Researcher: The target is a hemerythrin domain-containing protein: MSVSEFFSAQHRACDRVFEQLEEAVSRDGWPQADALYTRLCQDTLQHFSNEEEGLFPLFEEKTGMQAGPTQVMRGEHVELRELLQRMGDAIQARDRDEVLGTAETFFLFLQQHNVKEEQVLYPMADQALQGSLQELSARVPGFPSSDQA

The starting antibody Fv, numbered sequentially along each chain (H: heavy, L: light, target unprefixed), is: VH: DVQLQESGPSLVKPSQTLSLTCSVTGDFIIFFYWSWIRKFPGNRLEYMGYVDLKGDTYYNPSLKSRISITRDTSKNQYYLDLNSVTTEDTATYYCANEHNEYWGQGTLVTVSA VL: DIVLTQSPATLSVTPGNSVSLSCRASQSIRGSLHWYQQKSHESPRLLIKAAQLLHSGIPSRFSGSGSGTDFTLSINSVETEDFGMYFCQQFRSSNWTFGGGTKLEIK

A model of the two together, with the target as the first chain:
């Protein structure tokens, strides 16, 4: 399994939870929305941690690009975390319109963020990290530990 | 730091092609959408078009028959060509990235006989 | 085309007072709106992303609100450095458009 395949699958998993959350909120299903928001936070923040603590440092080491694409992605993570927090505040207030508005902004920015990773960063990492997948596996939960020639 | 710099002629005659270059300092050209924006006398801004991550272009419909935006990722540059200019194309021209976090200084282009 | 109408065209304010600038879209753009400041002889500067996200390095006296068709940029306790032009811009459609701007000037 490549870096692209593994990390893009995490994007799709987060997308599925988000869609369920948005649907629950649209029907005022607040107990389900609480649970789905908690899951969305867990999955999104674990994905960011996998990148910030595993993928990005290793990519930077192997390519020498310290102030390049990974720095941009870290900055976008900060903005996405802020939107996620605002969504949680609106859910606590049971403010359906505010949740749906904030969720739309979050999803738009998340999709733009994910496209940069999937179309530019992850393919670069596939190339740069071919000989380093065991190092990545040690830092990223669930990443396959086997090297493939 | 990211810096953008527009370059090209400051005076163009009617019916000619206006050609501008945006030079980017840093390794960001392929990672962002890149756009051209112009400001007319009287403080009206117009989004002219942009090129996305794949190199696909999207143009303001009012300009679509006259505009071309291209890029050269090996030079960290992108280009604006605006054909068949008139005096109504007199404006300050800016390049910017997507969401316009980074802007060039702008270059005034006057179209005059 | 999505038309953005900014009002007022000019706003005179004494430093220290608070102001609100309006941007209205001809159709729903949900939250897909940016706010910019442009001072004389400078390039535009991004203030607010997506209606409500304060851009890095922008003072906290700036804030954005609104969704759908009606949007507001607020400046609490205006400072002399805040005078200039303010523009909204939508990115809901592929044909990105700007509002006509609001000039903020000293009273």
């Amino acid at each position: 399994m490549s870096v692209s395949e593994f990390f893009s699958a995490q994007h799709r998993a987060c997308d599925r939870v988000f869609e369920q959350l948005e649907e629950a909120v649209s029907r005022d299903g607040w107990p389900q929305a609480d649970a789905l928001y908690t899951r969305l936070c867990q999955d999104t923040l674990q994905h960011f941690s996998n990148e910030e603590e595993g993928l990005f440092p290793l990519f930077e080491e192997k390519t020498g690009m310290q102030a390049g694409p990974t720095q941009v992605m870290r900055g976008e993570h900060v903005e996405l975390r802020e939107l996620l927090q605002r969504m949680g505040d609106a859910i606590q207030a049971r403010d359906r319109d505010e949740v749906l508005g904030t969720a739309e902004t979050f999803f738009l920015f998340l999709q733009q963020h994910n496209v940069k990773e999937e179309q530019v960063l992850y393919p670069m990492a596939d190339q740069a990290l071919q000989g380093s997948l065991q190092e990545l596996s040690a830092r990223v939960p669930g990443f396959p530990s086997s090297d493939q020639a | 730091d990211v810096q953008l710099q527009e370059s090209g002629p400051s005076l163009v005659k009617p019916s000619q092609t206006l050609s501008l270059t945006c030079s980017v300092t840093g390794d960001f050209i392929i990672f962002f959408y890149w756009s051209w924006i112009r400001k007319f006398p009287g403080n009206r801004l117009e989004y002219m078009g942009y090129v996305d991550l794949k190199g696909d272009t999207y143009y303001n419909p009012s300009l679509k028959s006259r505009i071309s935006i291209t890029r050269d990722t090996s030079k960290n540059q992108y280009y604006l060509d605006l054909n068949s200019v008139t005096t109504e194309d007199t404006a300050t021209y800016y390049c910017a990235n997507e969401h316009n976090e980074y802007w060039g200084q702008g270059t005034l282009v006057t179209v005059s006989a | 085309d999505i038309v953005l109408t900014q009002s007022p065209a000019t706003l005179s304010v004494t430093p220290g007072n608070s102001v609100s600038l309006s941007c209205r879209a001809s159709q729903s753009i949900r939250g897909s709106l940016h706010w910019y400041q442009q001072k004389s002889h400078e390039s535009p500067r991004l203030l607010i992303k997506a209606a409500q996200l304060l851009h890095s390095g922008i003072p906290s006296r700036f804030s954005g609100s609104g969704s759908g068709t009606d949007f507001t940029l607020s400046i609490n306790s205006v400072e002399t450095e805040d005078f200039g032009m303010y523009f909204c811009q939508q990115f809901r459609s592929s044909n990105w458009t700007f509002g006509g701007g609001t000039k903020l000037e000293i009273k």

Modeller: All structures and binding effects here, however plausible, are computed rather than measured.

Researcher: Framework residue L:Lys49 forms a salt bridge with Glu79 and rests against Phe109. Could you tell me whether L:K49V weakens predicted binding?

Modeller: Yes, greatly, so the start remains the reference. No reliable binding arrangement emerges, perhaps because valine lacks lysine's charge and reach.

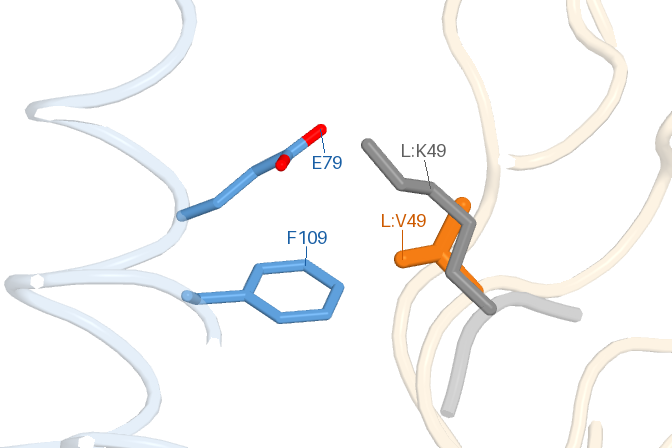
L:K49V beside Glu79 and Phe109, with the old side chain gray, the new one orange and target residues blue. Each close-up shows one of several predicted models, with close polar atoms joined by dashes; the description keeps to bonds found in a majority of the models.

Researcher: L:Arg92, in CDR-L3, pairs with Glu104. True or false: L:R92H boosts predicted affinity.

Modeller: False; it stays about level, and the reference stands. Histidine makes no lasting contact, so this salt bridge seems dispensable, possibly because L:Arg30 also pairs with Glu104.

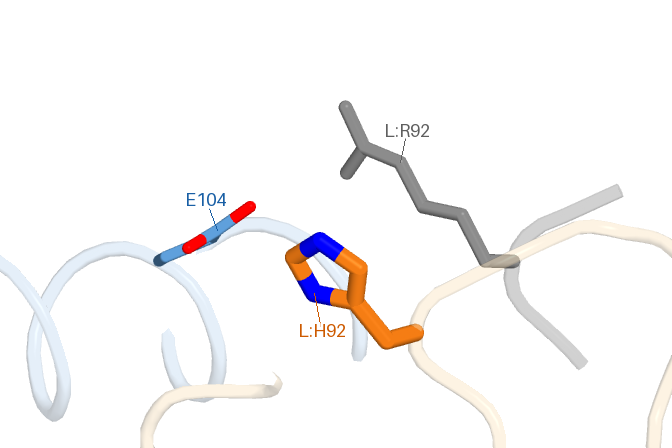
L:R92H beside target Glu104.

Researcher: L:Ile29 in CDR-L1 and L:Asn95 in CDR-L3 have no consistent target contact. Is L:I29V + L:N95S a weaker or stronger predicted partner?

Modeller: Apparently neither, and it is not kept. H:Ile30 gains contact with Val120, but neither new residue engages the target, which may explain the indifference.

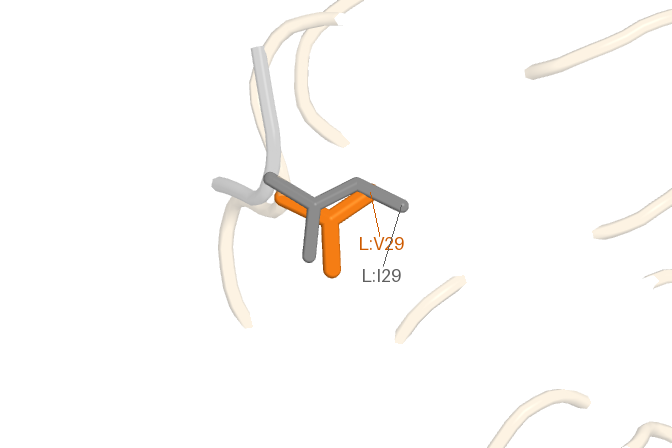
L:I29V, with the old binder overlaid on the new pose and no target residue close enough to draw.

Researcher: L:Ser32 in CDR-L1 grazes Leu108, while L:Phe91 in CDR-L3 lies against Leu108 and Phe109. Is L:S32L + L:F91G an upgrade or a downgrade?

Modeller: A sideways move in the predictions, leaving the reference unchanged. Glycine loses the ring's contacts, and H:His99 loses its hydrogen bond to Gln112. The new leucine packs against Leu108 and may compensate.

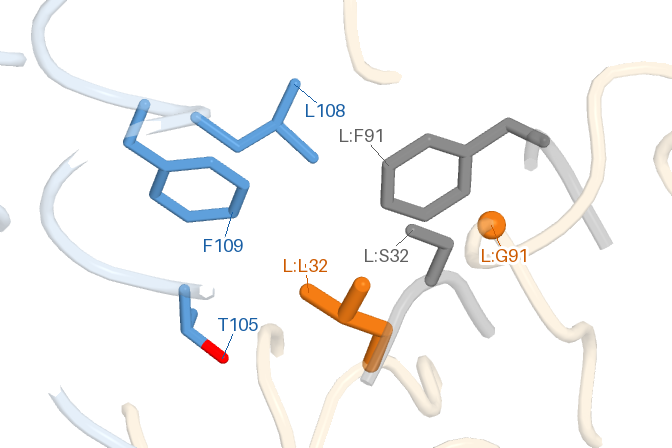
L:S32L + L:F91G beside target Thr105, Leu108 and Phe109.

Researcher: L:Ser32 skims Leu108, and L:Leu53 in CDR-L2 contacts Glu82, Leu83 and Phe109. Would you expect L:S32M + L:L53M to destabilise the complex?

Modeller: No, it is predicted to be greatly stabilised, and this becomes the reference. L:Met32 meets Glu104, and L:Met53 lies across Glu79, Glu82 and Leu83. L:Arg30 trades packing against Glu104 for Gly101 and hydrogen-bonds to Leu100's backbone. Flexible methionines may fit these helical surfaces better, though neither can be credited alone.

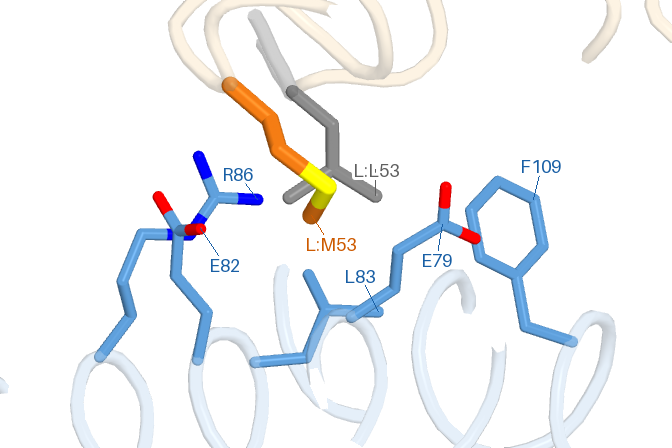
L:L53M among target Glu79, Glu82, Leu83, Arg86 and Phe109.

Researcher: H:Lys54 in CDR-H2 touches Gln119, and L:Gln52 in CDR-L2 touches Arg86. I wonder whether H:K54G + L:Q52S makes a weaker binder in the predictions.

Modeller: Yes, weaker as modelled, so it is dropped. Both shorter residues only brush their partners, and L:Arg92 stops packing against Glu104. Reduced contact is a plausible cause.

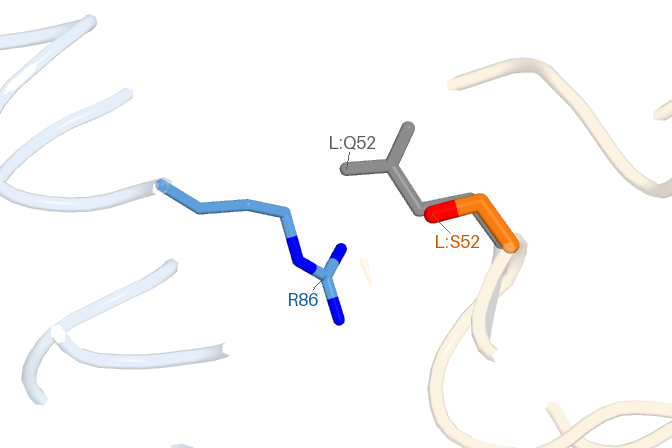
L:Q52S beside target Arg86.

Researcher: L:Gln52 rests on Arg86, while its loop neighbour L:His55 has no steady partner. True or false: L:Q52S + L:H55Q raises computed affinity.

Modeller: False; it holds roughly level, and the reference stays. Serine hydrogen-bonds to Arg86 here, and glutamine grazes Glu79. That points toward H:K54G as the previous variant's problem, without isolating it.

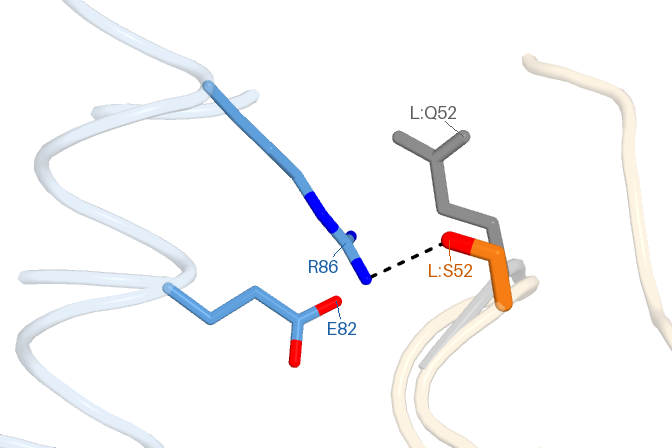
L:Q52S beside target Glu82 and Arg86.

Researcher: H:His99 in CDR-H3 contacts Phe109 and hydrogen-bonds to Gln112. Is H:H99Y a weaker or stronger predicted partner?

Modeller: Much weaker, the predictions suggest, so histidine stays. Tyrosine keeps both interactions, so local contacts do not explain it. However, packing disappears between L:Lys49 and Phe109, L:Gln52 and Arg86, and L:Met53 and Glu82. The larger ring may push the light chain out of position.

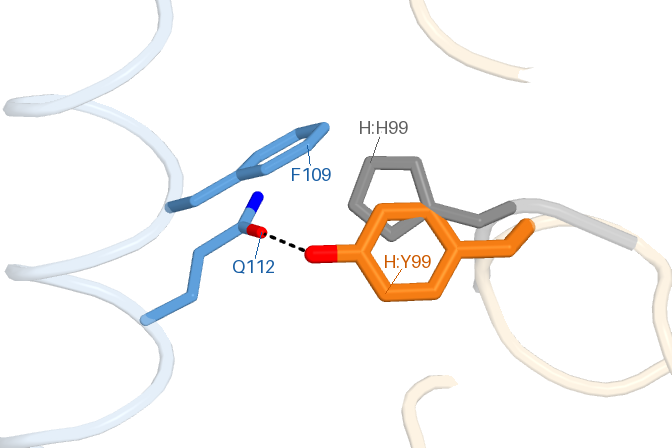
H:H99Y beside target Phe109 and Gln112.

Researcher: In CDR-H1, H:Phe28 covers target loop residues Ala67 and Gly68, and H:Ile30 touches Val120. Is H:F28W + H:I30S an upgrade or a downgrade?

Modeller: Neither, as computed, and it is not carried forward. Tryptophan spreads over Met65, Gly68, Pro69 and Met124, while serine disengages and L:Arg92 loses packing against Glu104. Gains and losses may cancel.

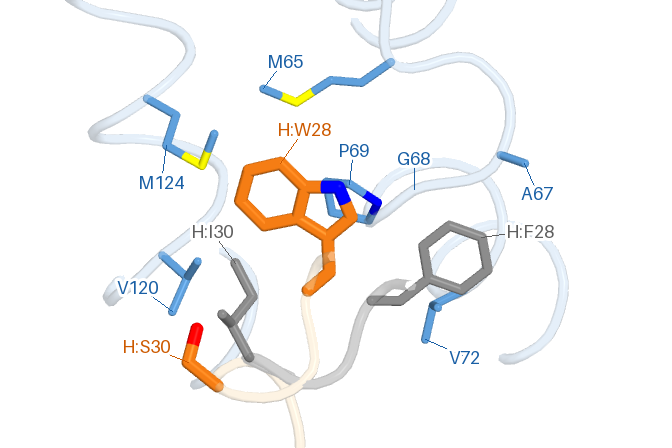
H:F28W + H:I30S near target Met65, Gly68, Pro69, Val120 and Met124.

Researcher: H:Phe32, also in CDR-H1, only brushes Val72. Would you expect H:F32L to destabilise the complex?

Modeller: No, the modelled complex is stabilised, making this the reference. Leucine settles against Gln112, Val115 and Lys116. H:Ile30 gains Pro69, while H:Phe31 gives up Pro69, Met73 and Val120. The smaller, branched side chain probably fits against this helix where the ring does not.

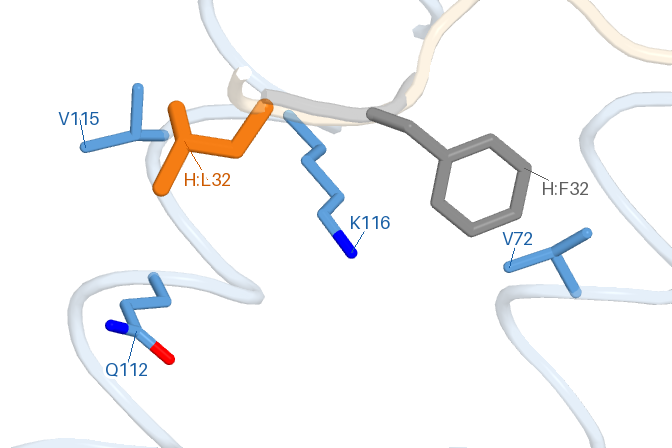
H:F32L among target Val72, Gln112, Val115 and Lys116.

Researcher: H:Phe28 now lies on Gly68 and Pro69. Might you tell me whether H:F28S weakens predicted binding?

Modeller: Yes, severely, and phenylalanine is retained. Serine holds no contact, H:Ile30 loses Pro69 and Val120, and H:Leu32 loses Gln112, although H:Phe31 picks up Pro69, Met73 and Lys116. Since tryptophan appears tolerated, a broad ring against the target loop may anchor CDR-H1.

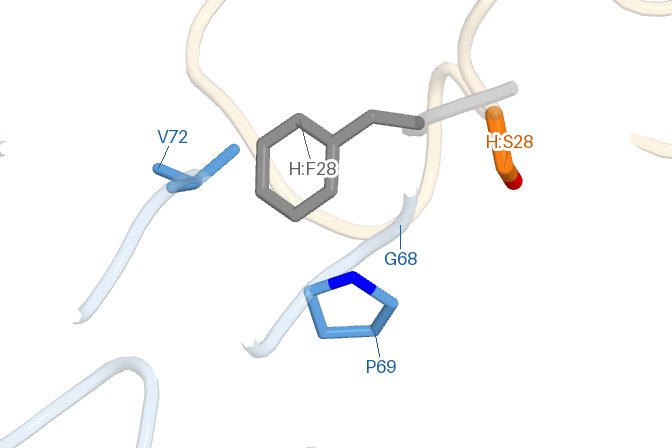
H:F28S beside target Gly68, Pro69 and Val72.

Researcher: H:Asp27 in CDR-H1 grazes Ala67 and Gly68, and L:Lys49 still engages Glu79 and Phe109. True or false: H:D27W + L:K49P boosts expected affinity.

Modeller: False; predicted affinity falls sharply, and the reference holds. Tryptophan covers Ala67, Gly68 and Val72, but proline makes no lasting contact, and H:Ile30 and H:Leu32 lose packing. Given L:K49V, losing lysine is the likelier cause.

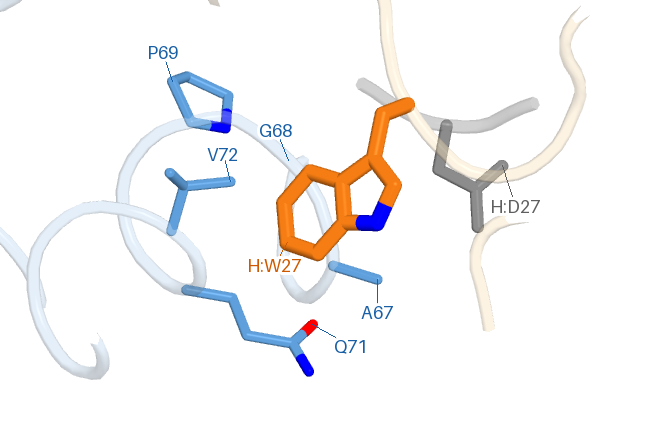
H:D27W near target Ala67, Gly68 and Val72.

Researcher: In CDR-H1, H:Phe31 contacts Val72 and H:Tyr33 skims Gln112. Is H:F31Y + H:Y33F a weaker or stronger modelled partner?

Modeller: Stronger, according to the predictions, and it becomes the reference. H:Tyr31 merely brushes Lys116 and H:Phe33 has no steady partner, but H:Ile29 gains Val72 and H:Ile30 gains Leu121. The pair may act indirectly, reseating the loop so its isoleucines meet hydrophobic surface.

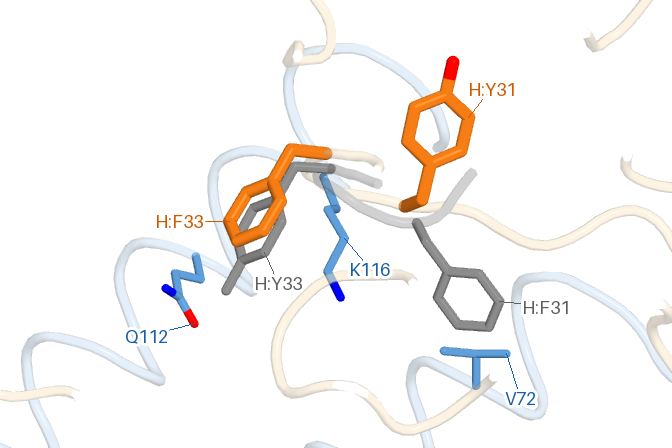
H:F31Y + H:Y33F near target Val72, Gln112 and Lys116.

Researcher: H:Leu32 sits against Gln112, Val115 and Lys116, and L:Arg92 pairs with Glu104. Is H:L32W + L:R92Y an upgrade or a downgrade?

Modeller: A large predicted downgrade, so it is discarded. There is no dependable pose from which to read contacts. Tryptophan may be too bulky where leucine outperforms phenylalanine, though L:Tyr92 could also contribute.

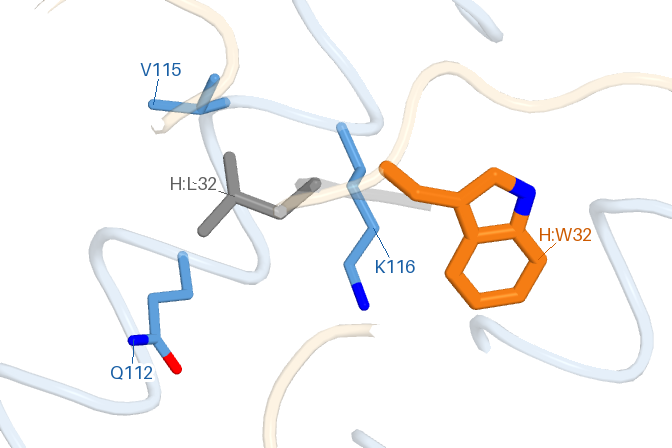
H:L32W beside target Gln112, Val115 and Lys116.

Researcher: L:Phe91 rests against Leu108 and Phe109. Would you expect L:F91N to destabilise the complex?

Modeller: Yes, strongly in the predictions, so the ring stays. Polar asparagine leaves that hydrophobic patch, although H:Glu98 gains contact with Lys116. The earlier glycine may be tolerated because its accompanying L:Leu32 covers Leu108, whereas L:Met32 lies on Glu104.

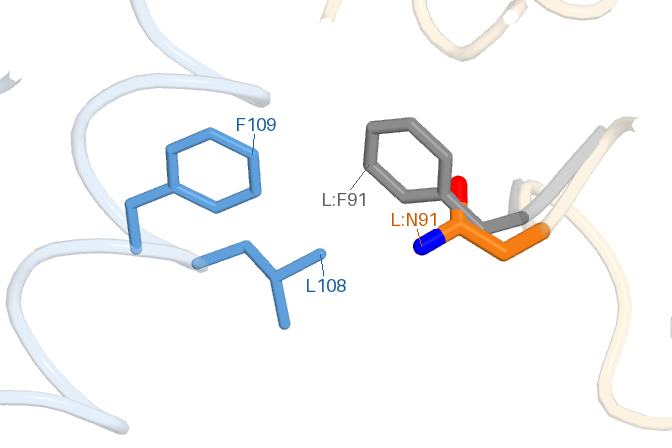
L:F91N beside target Leu108 and Phe109.

Researcher: L:Met53 now contacts Glu79 and Leu83. I wonder whether L:M53R makes a weaker predicted binder.

Modeller: Yes, far weaker as computed, and it is not kept. Arginine forms salt bridges with Glu79 and Glu82 but loses Leu83, while H:Ile30 loses Leu121. Leucine and methionine both reach Leu83, so the charge pairs may not repay the lost hydrophobic packing and the cost of shedding water.

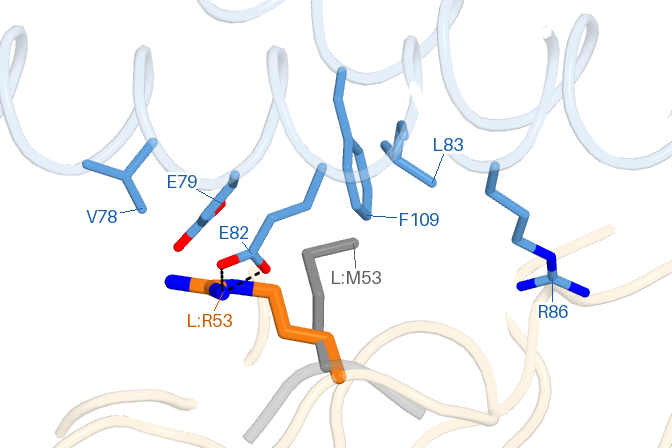
L:M53R among target Glu79, Glu82, Leu83 and Arg86.

Researcher: Which design is best overall?

Modeller: The one carrying H:F31Y + H:F32L + H:Y33F + L:S32M + L:L53M, predicted to bind far better than the start, with a confidently modelled interface: VH: DVQLQESGPSLVKPSQTLSLTCSVTGDFIIYLFWSWIRKFPGNRLEYMGYVDLKGDTYYNPSLKSRISITRDTSKNQYYLDLNSVTTEDTATYYCANEHNEYWGQGTLVTVSA VL: DIVLTQSPATLSVTPGNSVSLSCRASQSIRGMLHWYQQKSHESPRLLIKAAQMLHSGIPSRFSGSGSGTDFTLSINSVETEDFGMYFCQQFRSSNWTFGGGTKLEIK

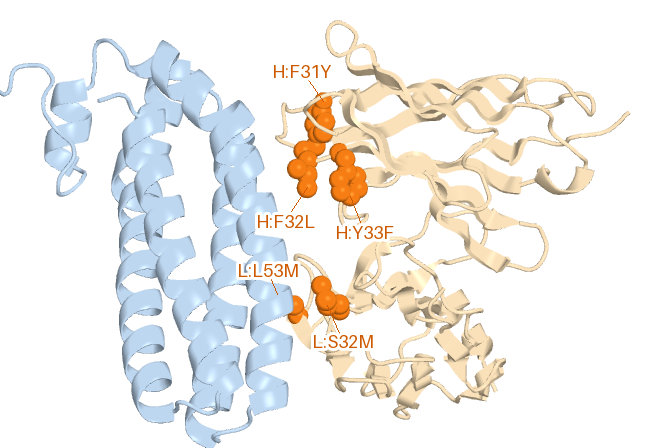
The final complex, with the target pale blue, the binder pale orange and side chains differing from the start as orange spheres.

Researcher: What does this target want from a binder?

Modeller: On the light chain, the predictions favor L:Lys49 against Glu79 and Phe109, hydrophobic cover for Leu108 and Phe109 from L:Phe91, and the flexible pair L:Met32 and L:Met53. On the heavy chain, they favor an aromatic ring such as H:Phe28 by Pro69, a compact H:Leu32 by Val115, and H:His99 hydrogen-bonding to Gln112. H:Tyr31 and H:Phe33 are favored together, with the neighbouring isoleucines supplying the packing.

They argue against replacing L:Lys49, stripping the H:Phe28 or L:Phe91 rings without compensation, enlarging H:His99 or probably H:Leu32, and trading L:Met53 for arginine, even with acidic partners within reach.